# Designing a minibinder against a Sphingobium N-acetyltransferase

The target is a GCN5-related N-acetyltransferase family protein from Sphingobium.

Target sequence: MDELQNVRDNEGEGRYELEGEGGTAIATYDRRDGALVFTHTQVPKALEGQGIASRLIAGALADVREKGLKVVPLCGFVAGYLDRHPEDQDLLALDAPG

Starting binder sequence: HIDFRAEHFRRMRGIRGISERLIRRLYRLYRRLAREVRSLISEEDFLNRFIMAAKVVLVRVRYRGEEGRSDEDFARDVEDAALEFLPGYLRELQ

Every structure and every change in binding described here comes from a computational model, and none has been measured.

## Step 1

Problem: What do the binder replacements lysine 55 to histidine and arginine 60 to proline do to binding?

Solution: They are predicted to weaken it greatly. In the parent sequence, both sit in helix 3: Lys55 rests against the target's Leu94, while Arg60 hydrogen-bonds to the backbone of its Pro73 and lies along Leu74. The variant cannot be placed reliably on the target. Proline, which disrupts helices and cannot donate a hydrogen bond, is the likelier culprit, though the two effects are not separated. The parent stays.

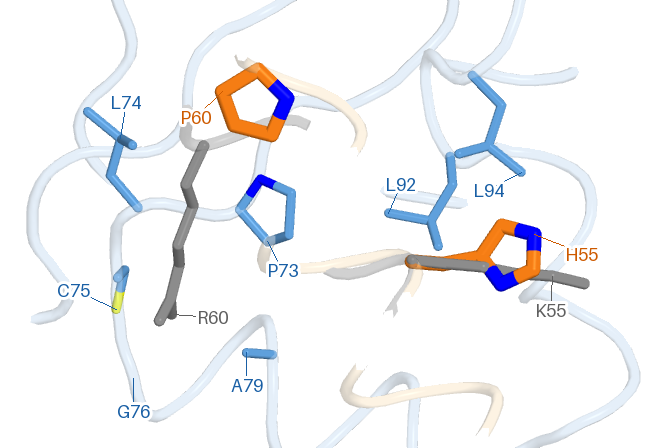
Lysine 55 to histidine and arginine 60 to proline, overlaid on the parent's pose near Pro73, Leu74 and Leu94, with old side chains gray, new ones orange and target residues blue. Only one of the repeated predictions is pictured each time, with dashes for its possible hydrogen bonds; some don't hold up in repeat predictions, and the text doesn't count them.

## Step 2

Problem: How would binding shift if the binder took on valine 59 to tyrosine?

Solution: It would likely weaken sharply. Val59, in helix 3, nestles against the target's Val72 and Leu94, and with tyrosine there the model finds no convincing arrangement. A large ring with a polar tip probably overfills a spot suited to a small hydrophobic group. Valine remains.

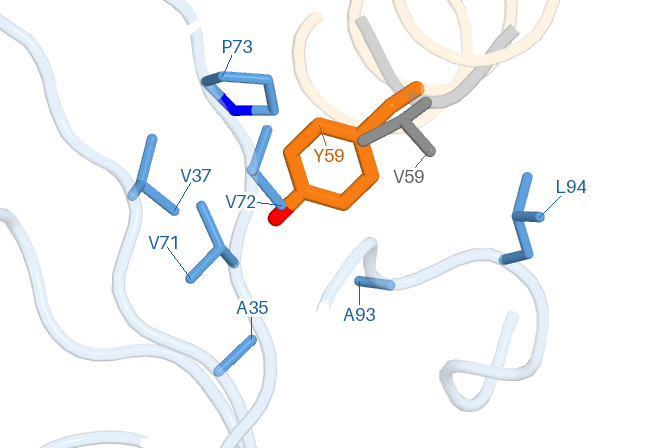
Valine 59 to tyrosine, overlaid on the parent's pose near the target's Val72 and Leu94.

## Step 3

Problem: What is the binding consequence of leucine 58 to phenylalanine with tyrosine 63 to phenylalanine?

Solution: Decline, the model predicts. Both lie in helix 3. Position 58 only grazes the target's Leu94 before and after, and either ring at 63 meets its Arg32, Val37, Val72 and Leu74, so the contacts do not explain the loss. The missing hydroxyl at 63 or the added bulk at 58 could be responsible. Neither replacement is kept.

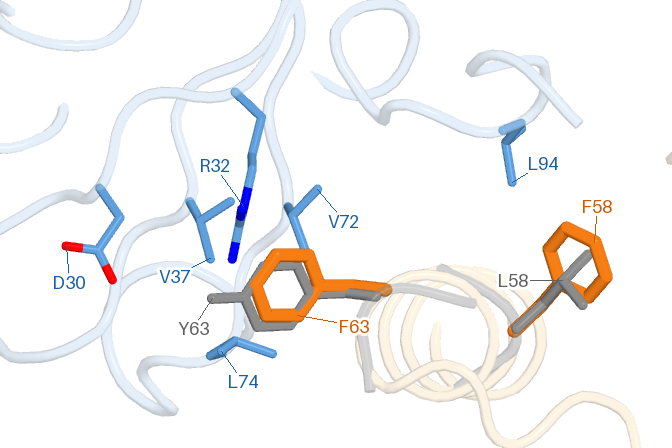
Leucine 58 and tyrosine 63 to phenylalanine, with the target's Arg32, Val37, Val72, Leu74 and Leu94.

## Step 4

Problem: Is the variant with methionine 52 to phenylalanine and aspartate 71 to valine a worse binder than the parent sequence?

Solution: No, it is predicted to be far better. Met52, in helix 3, touches the target's Leu82, Gln89 and Leu92; phenylalanine keeps Leu82 and Gln89 and trades Leu92 for Asp83. A flat, rigid ring may fit this patch more snugly than a flexible chain. Position 71, in helix 4, has no lasting target contact with either residue, but this step alone cannot divide the credit. Both replacements enter the parent sequence.

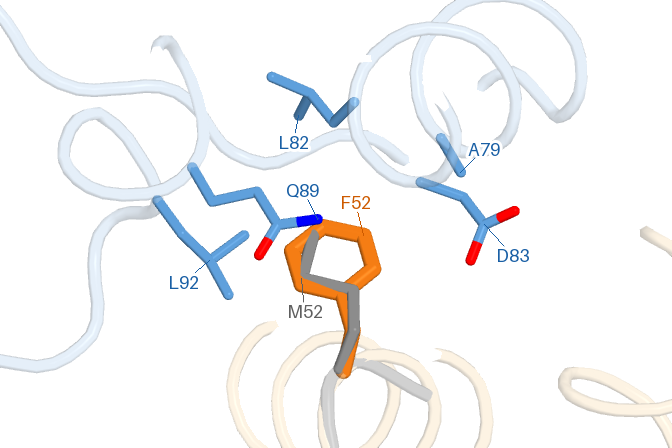
Methionine 52 to phenylalanine, beside the target's Leu82, Asp83, Gln89 and Leu92.

## Step 5

Problem: What do histidine 8 to phenylalanine and aspartate 77 to leucine do to binding?

Solution: They strengthen it in the prediction. Neither position, in helices 1 and 4 respectively, holds a steady contact with the target before or after. Elsewhere, the binder's Arg49 adds a hydrogen bond to the backbone of the target's Asp83, and the binder's Val56 loses touch with the target's Pro73. The hydrophobic newcomers may settle the binder's own fold, an indirect effect at best. Both are carried forward.

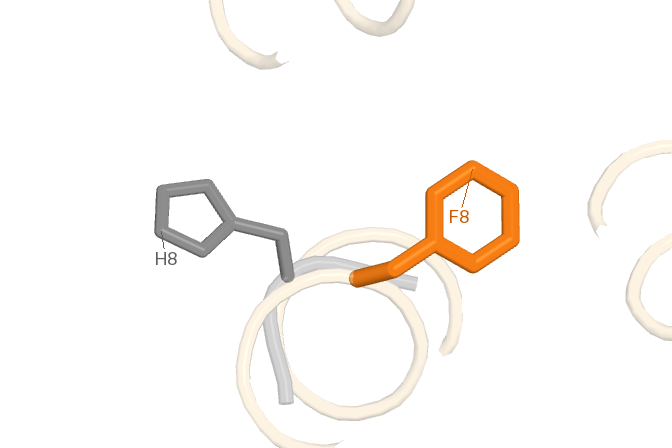
Histidine 8 to phenylalanine, with no target residue near enough to draw.

## Step 6

Problem: How would binding shift if the binder took on phenylalanine 52 to methionine?

Solution: It would probably fall a long way. Methionine touches the target's Leu82, Asp83 and Gln89, as the ring does, and also Leu92, while the binder's Val56 regains the target's Pro73. Touching more residues evidently need not mean fitting better. This lone reversal isolates position 52 and suggests that phenylalanine supplies much of the gain in step 4. Phe52 stays.

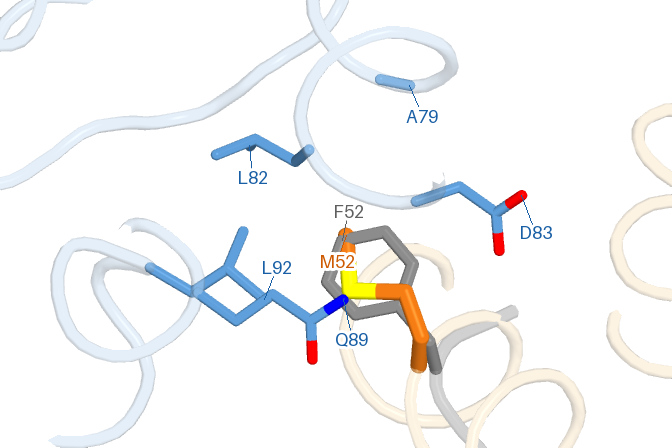
Phenylalanine 52 to methionine, among the target's Leu82, Asp83, Gln89 and Leu92.

## Step 7

Problem: What does arginine 16 to histidine mean for binding?

Solution: Nothing, as far as the model can tell. Arg16 sits in a binder loop and just brushes the target's Asp95; histidine has no steady contact. Despite the opposite charges, so glancing an encounter seems to contribute little. The parent sequence is unchanged.

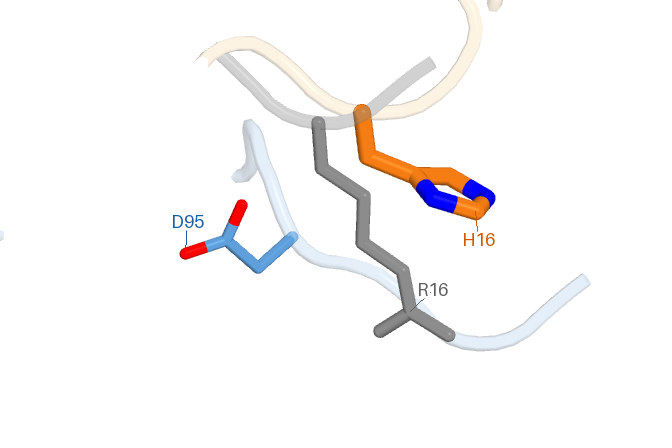
Arginine 16 to histidine, near the target's Asp95.

## Step 8

Problem: Does the phenylalanine 52 to lysine variant bind worse than the parent sequence?

Solution: Yes, far worse by prediction. The ring's contacts with the target's Leu82, Asp83 and Gln89 give way to a complex too uncertain to interpret. Lysine might seem a good partner for Asp83, but a thin, charged chain is probably a poor substitute for a broad nonpolar face next to Leu82. The replacement is dropped.

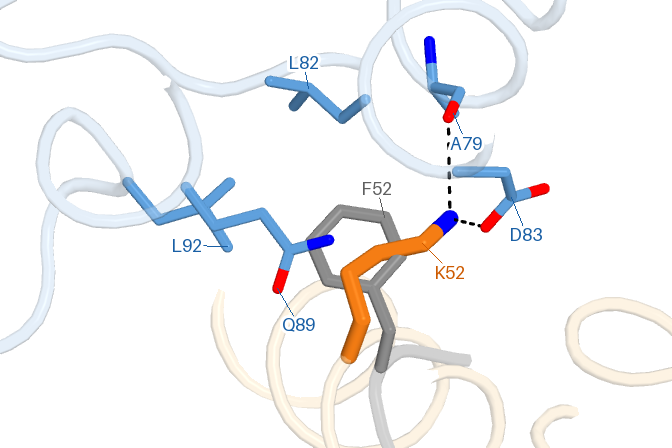
Phenylalanine 52 to lysine, with the target's Leu82, Asp83 and Gln89.

## Step 9

Problem: What do isoleucine 15 to phenylalanine and phenylalanine 52 to tyrosine do to binding?

Solution: They weaken predicted binding severely. Loop position 15 loses its faint touch on the target's Leu94. Tyr52 retains the target's Leu82, Asp83 and Gln89, adds Ala79 and Leu92, and hydrogen-bonds to the Ala79 backbone. Those contacts do not account for the drop. Accommodating the hydroxyl may be costly, or the larger residue at 15 may disturb the binder. The parent stands.

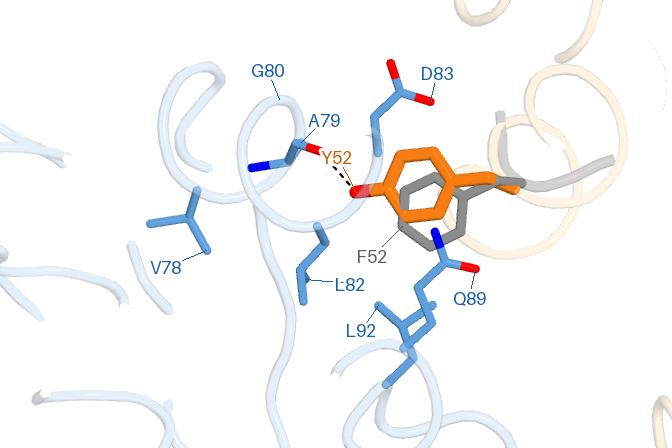
Phenylalanine 52 to tyrosine, beside the target's Ala79, Leu82, Asp83, Gln89 and Leu92.

## Step 10

Problem: How would binding shift with leucine 58 to isoleucine and arginine 60 to proline?

Solution: It would likely become much weaker. In the current parent, Leu58 leans on the target's Leu94, and Arg60 hydrogen-bonds to the backbones of its Pro73 and Leu74. The variant has no dependable placement. Proline 60 is common to this step and step 1, which points toward a disturbed helix and lost hydrogen bonds, although isoleucine may contribute. Both are discarded.

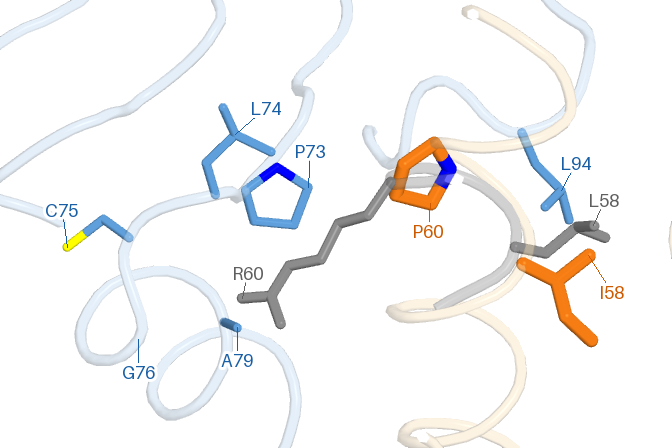
Leucine 58 to isoleucine and arginine 60 to proline, overlaid on the parent's pose near the target's Pro73, Leu74 and Leu94.

## Step 11

Problem: Which verdict describes the effect on binding of phenylalanine 52 to isoleucine?

Solution: Decline, and the predicted drop is steep. Isoleucine still meets the target's Asp83 and Gln89 but loses Leu82, while the binder's Val56 returns to the target's Pro73. Hydrophobicity alone appears insufficient: a short, branched side chain lacks the ring's reach and shape. Phenylalanine is retained.

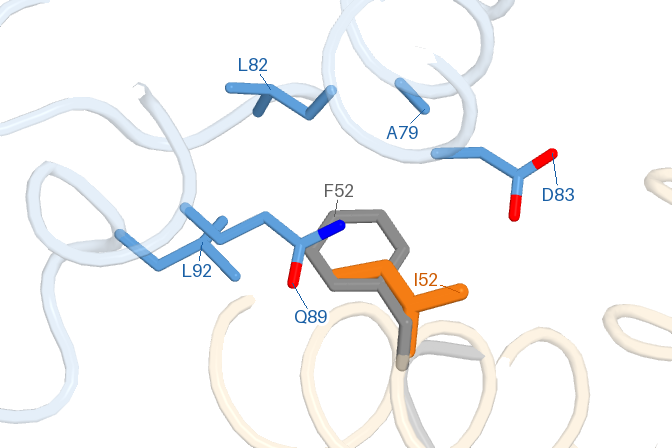
Phenylalanine 52 to isoleucine, near the target's Leu82, Asp83 and Gln89.

## Step 12

Problem: Is the variant with arginine 49 to alanine and phenylalanine 52 to valine worse at binding than the parent sequence?

Solution: Yes, it is expected to be much worse. Arg49, in helix 3, holds the target's Asp83 through a salt bridge and a backbone hydrogen bond, and Phe52 covers the same residue from one turn along. With both shortened, the model cannot settle on a binding position. Losing either the charge or the ring could explain this. Neither replacement is adopted.

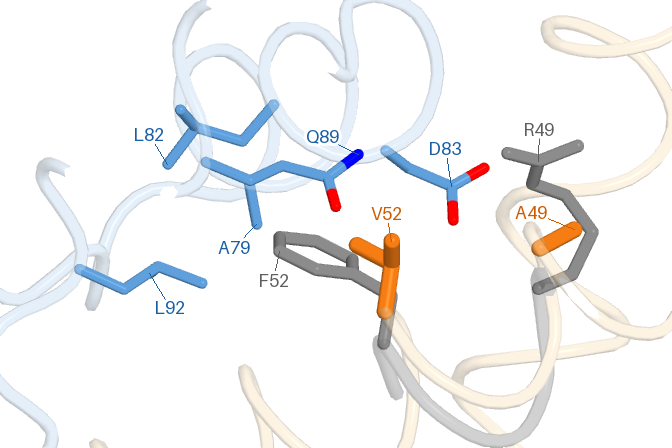
Arginine 49 to alanine and phenylalanine 52 to valine, with the target's Leu82, Asp83 and Gln89.

## Step 13

Problem: What do lysine 55 to proline and glutamate 84 to arginine do to binding?

Solution: They cause a large predicted loss. The parent's Lys55 lies against the target's Leu94, and its Glu84, in helix 4, only skims the target's Gly76. No trustworthy complex emerges for the variant. Proline in the middle of the main binding helix is the more plausible cause, though the charge reversal is not tested alone. The parent carries on.

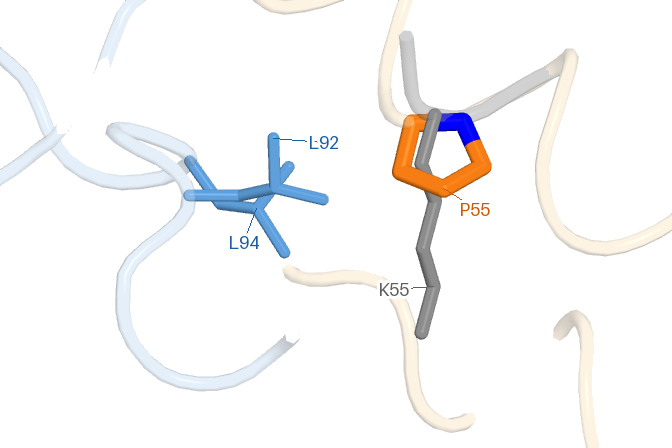
Lysine 55 to proline, near the target's Leu92 and Leu94.

## Step 14

Problem: How would binding shift if the binder took on phenylalanine 52 to methionine and lysine 55 to arginine?

Solution: It would probably weaken greatly. Met52 repeats its contacts from step 6, and the binder's Val56 again reaches the target's Pro73. Arg55 keeps the target's Leu94, adds Leu92 and hydrogen-bonds to the Gln89 backbone. Methionine alone already brings a large loss, so arginine may be harmless, but it does not make up for the ring. Both are set aside.

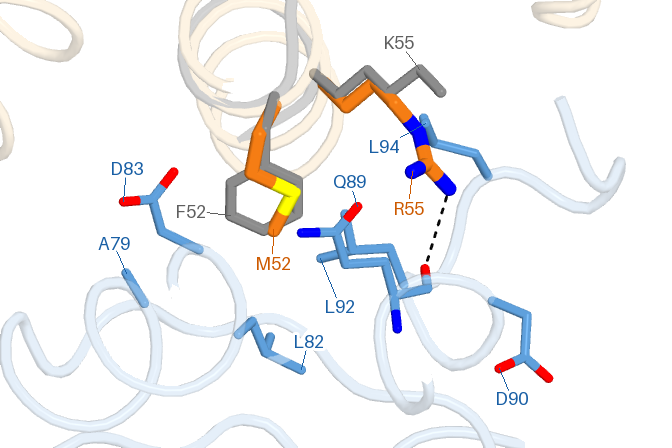
Phenylalanine 52 to methionine and lysine 55 to arginine, with the target's Leu82, Asp83, Gln89, Leu92 and Leu94.

## Step 15

Problem: What is the binding consequence of arginine 69 to methionine?

Solution: Improvement, according to the model. Position 69 lies in a binder loop, and neither residue has a persistent target contact, so the interface offers no direct explanation. Exchanging a charge for a nonpolar chain might steady the connection between helices 3 and 4. Met69 joins the parent sequence.

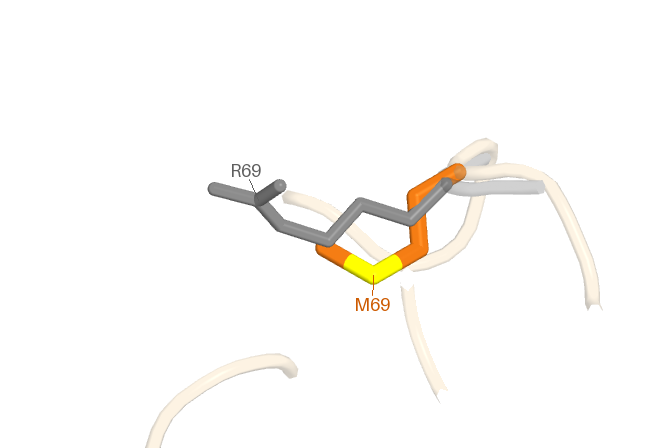
Arginine 69 to methionine, with no target residue close enough to show.

## Step 16

Problem: Is the serine 39 to aspartate variant a worse binder than the parent sequence?

Solution: No, it is predicted to be about equivalent. Position 39, in helix 2, makes no regular contact with the target in either form, so the new charge presumably has little there to attract or repel. Serine stays.

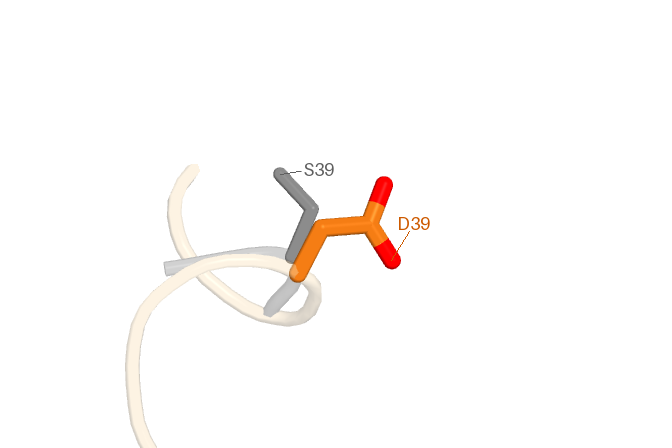
Serine 39 to aspartate, with no target residue within drawing range.

## Step 17

Problem: What do arginine 49 to asparagine and phenylalanine 52 to histidine do to binding?

Solution: They weaken it in the model. Asn49 scarcely reaches the target's Asp83, losing the salt bridge and hydrogen bond. His52 keeps the target's Leu82, Asp83 and Gln89 and hydrogen-bonds to the Ala79 and Asp83 backbones, but misses Leu92, which the parent's Phe52 now touches. The binder's Glu92 also loses a salt bridge to the target's Arg84. The drop is milder than with other departures from Phe52, perhaps because histidine preserves a compact, flat ring. The parent is kept.

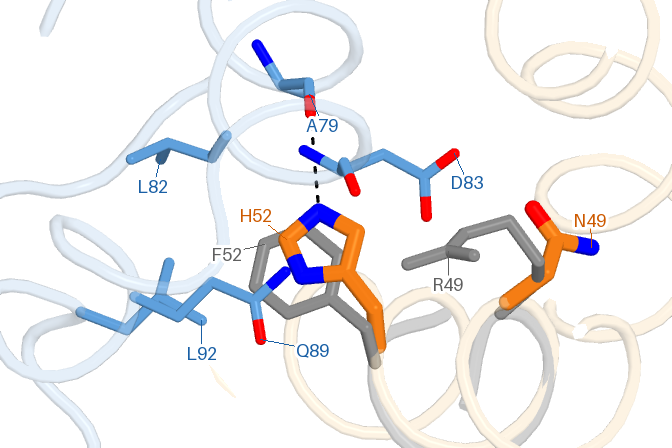
Arginine 49 to asparagine and phenylalanine 52 to histidine, with the target's Ala79, Leu82, Asp83, Gln89 and Leu92.

## Step 18

Problem: How would binding shift with arginine 49 to glutamine and arginine 60 to lysine?

Solution: It would likely weaken. Gln49 hydrogen-bonds to the target's Asp83 but cannot form a salt bridge. Lys60 still lies along the target's Leu74, yet loses the backbone hydrogen bonds to Pro73 and Leu74. Each substitute seems to supply only part of what arginine offers, which is charge together with a broad hydrogen-bonding tip, and either could cause the decline. Both arginines remain.

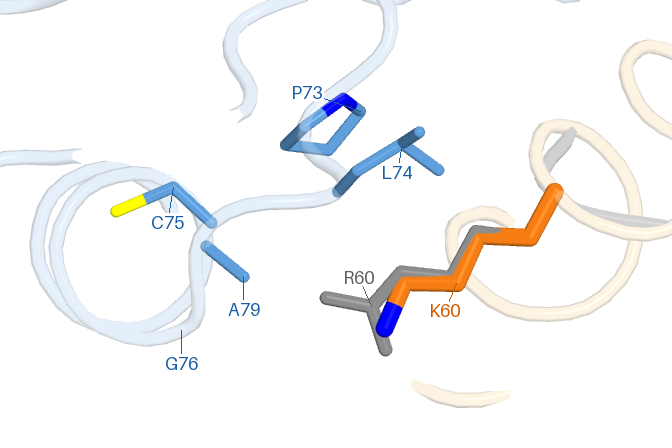
Arginine 60 to lysine, beside the target's Pro73 and Leu74.

## Step 19

Problem: Which verdict describes the effect on binding of phenylalanine 52 to leucine with phenylalanine 85 to threonine?

Solution: Decline, predicted to be a large one. Leu52 keeps the target's Leu82, Asp83 and Gln89 but not Leu92. Phe85, in helix 4, spreads over the target's Ala79, Gly80 and Asp83, whereas threonine only grazes Asp83. The binder's Lys55 gains the target's Leu92, but its Arg49 and Glu92 loosen their hold on the target's Asp83 and Arg84. Removing both rings probably leaves this target helix poorly covered, with neither removal isolated. The parent is unchanged.

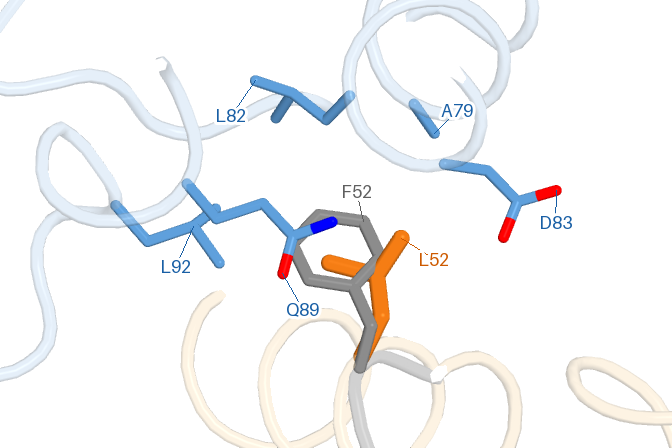
Phenylalanine 52 to leucine, near the target's Leu82, Asp83, Gln89 and Leu92.

## What the predictions favor

The best design is the parent sequence established in step 15, carrying Phe8, Phe52, Met69, Val71 and Leu77. It has a confidently modelled interface and is predicted to bind far better than the starting design.

Final binder sequence: HIDFRAEFFRRMRGIRGISERLIRRLYRLYRRLAREVRSLISEEDFLNRFIFAAKVVLVRVRYRGEEGMSVEDFARLVEDAALEFLPGYLRELQ

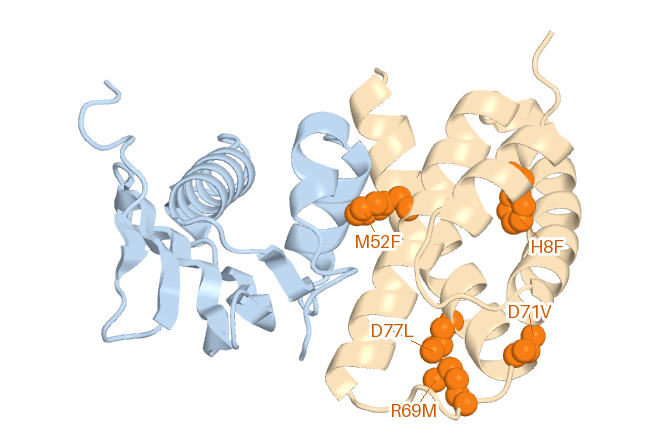
The whole final complex, with the target pale blue, the binder pale orange and the side chains that differ from the start as orange spheres.

Binder helix 3 carries most of the interface. The clearest preference is for phenylalanine at 52, against the target's Leu82, Asp83, Gln89 and Leu92; methionine, isoleucine and lysine each fall far short on their own. The predictions also favor a small hydrophobic residue at 59, against the target's Val72, Leu92 and Leu94.

Evidence from paired replacements supports arginine at 49 for the target's Asp83, arginine at 60 for the backbone of its Pro73 and Leu74, and phenylalanine at 85 over its Ala79 and Gly80. It likewise supports tyrosine at 63, which in the final model hydrogen-bonds to the target's Arg32 and covers Val37, Val72 and Leu74. The binder's Lys55 and Arg62 hold the target's Leu94, and its Glu92 pairs with the target's Arg84, though none is tested alone. Away from the interface, nonpolar residues at binder positions 8, 69 and 77 accompany predicted gains.

The predictions argue against proline in helix 3, a bulky ring at 59, and giving up the interface arginines or Phe52, even when a substitute offers new contacts or hydrogen bonds.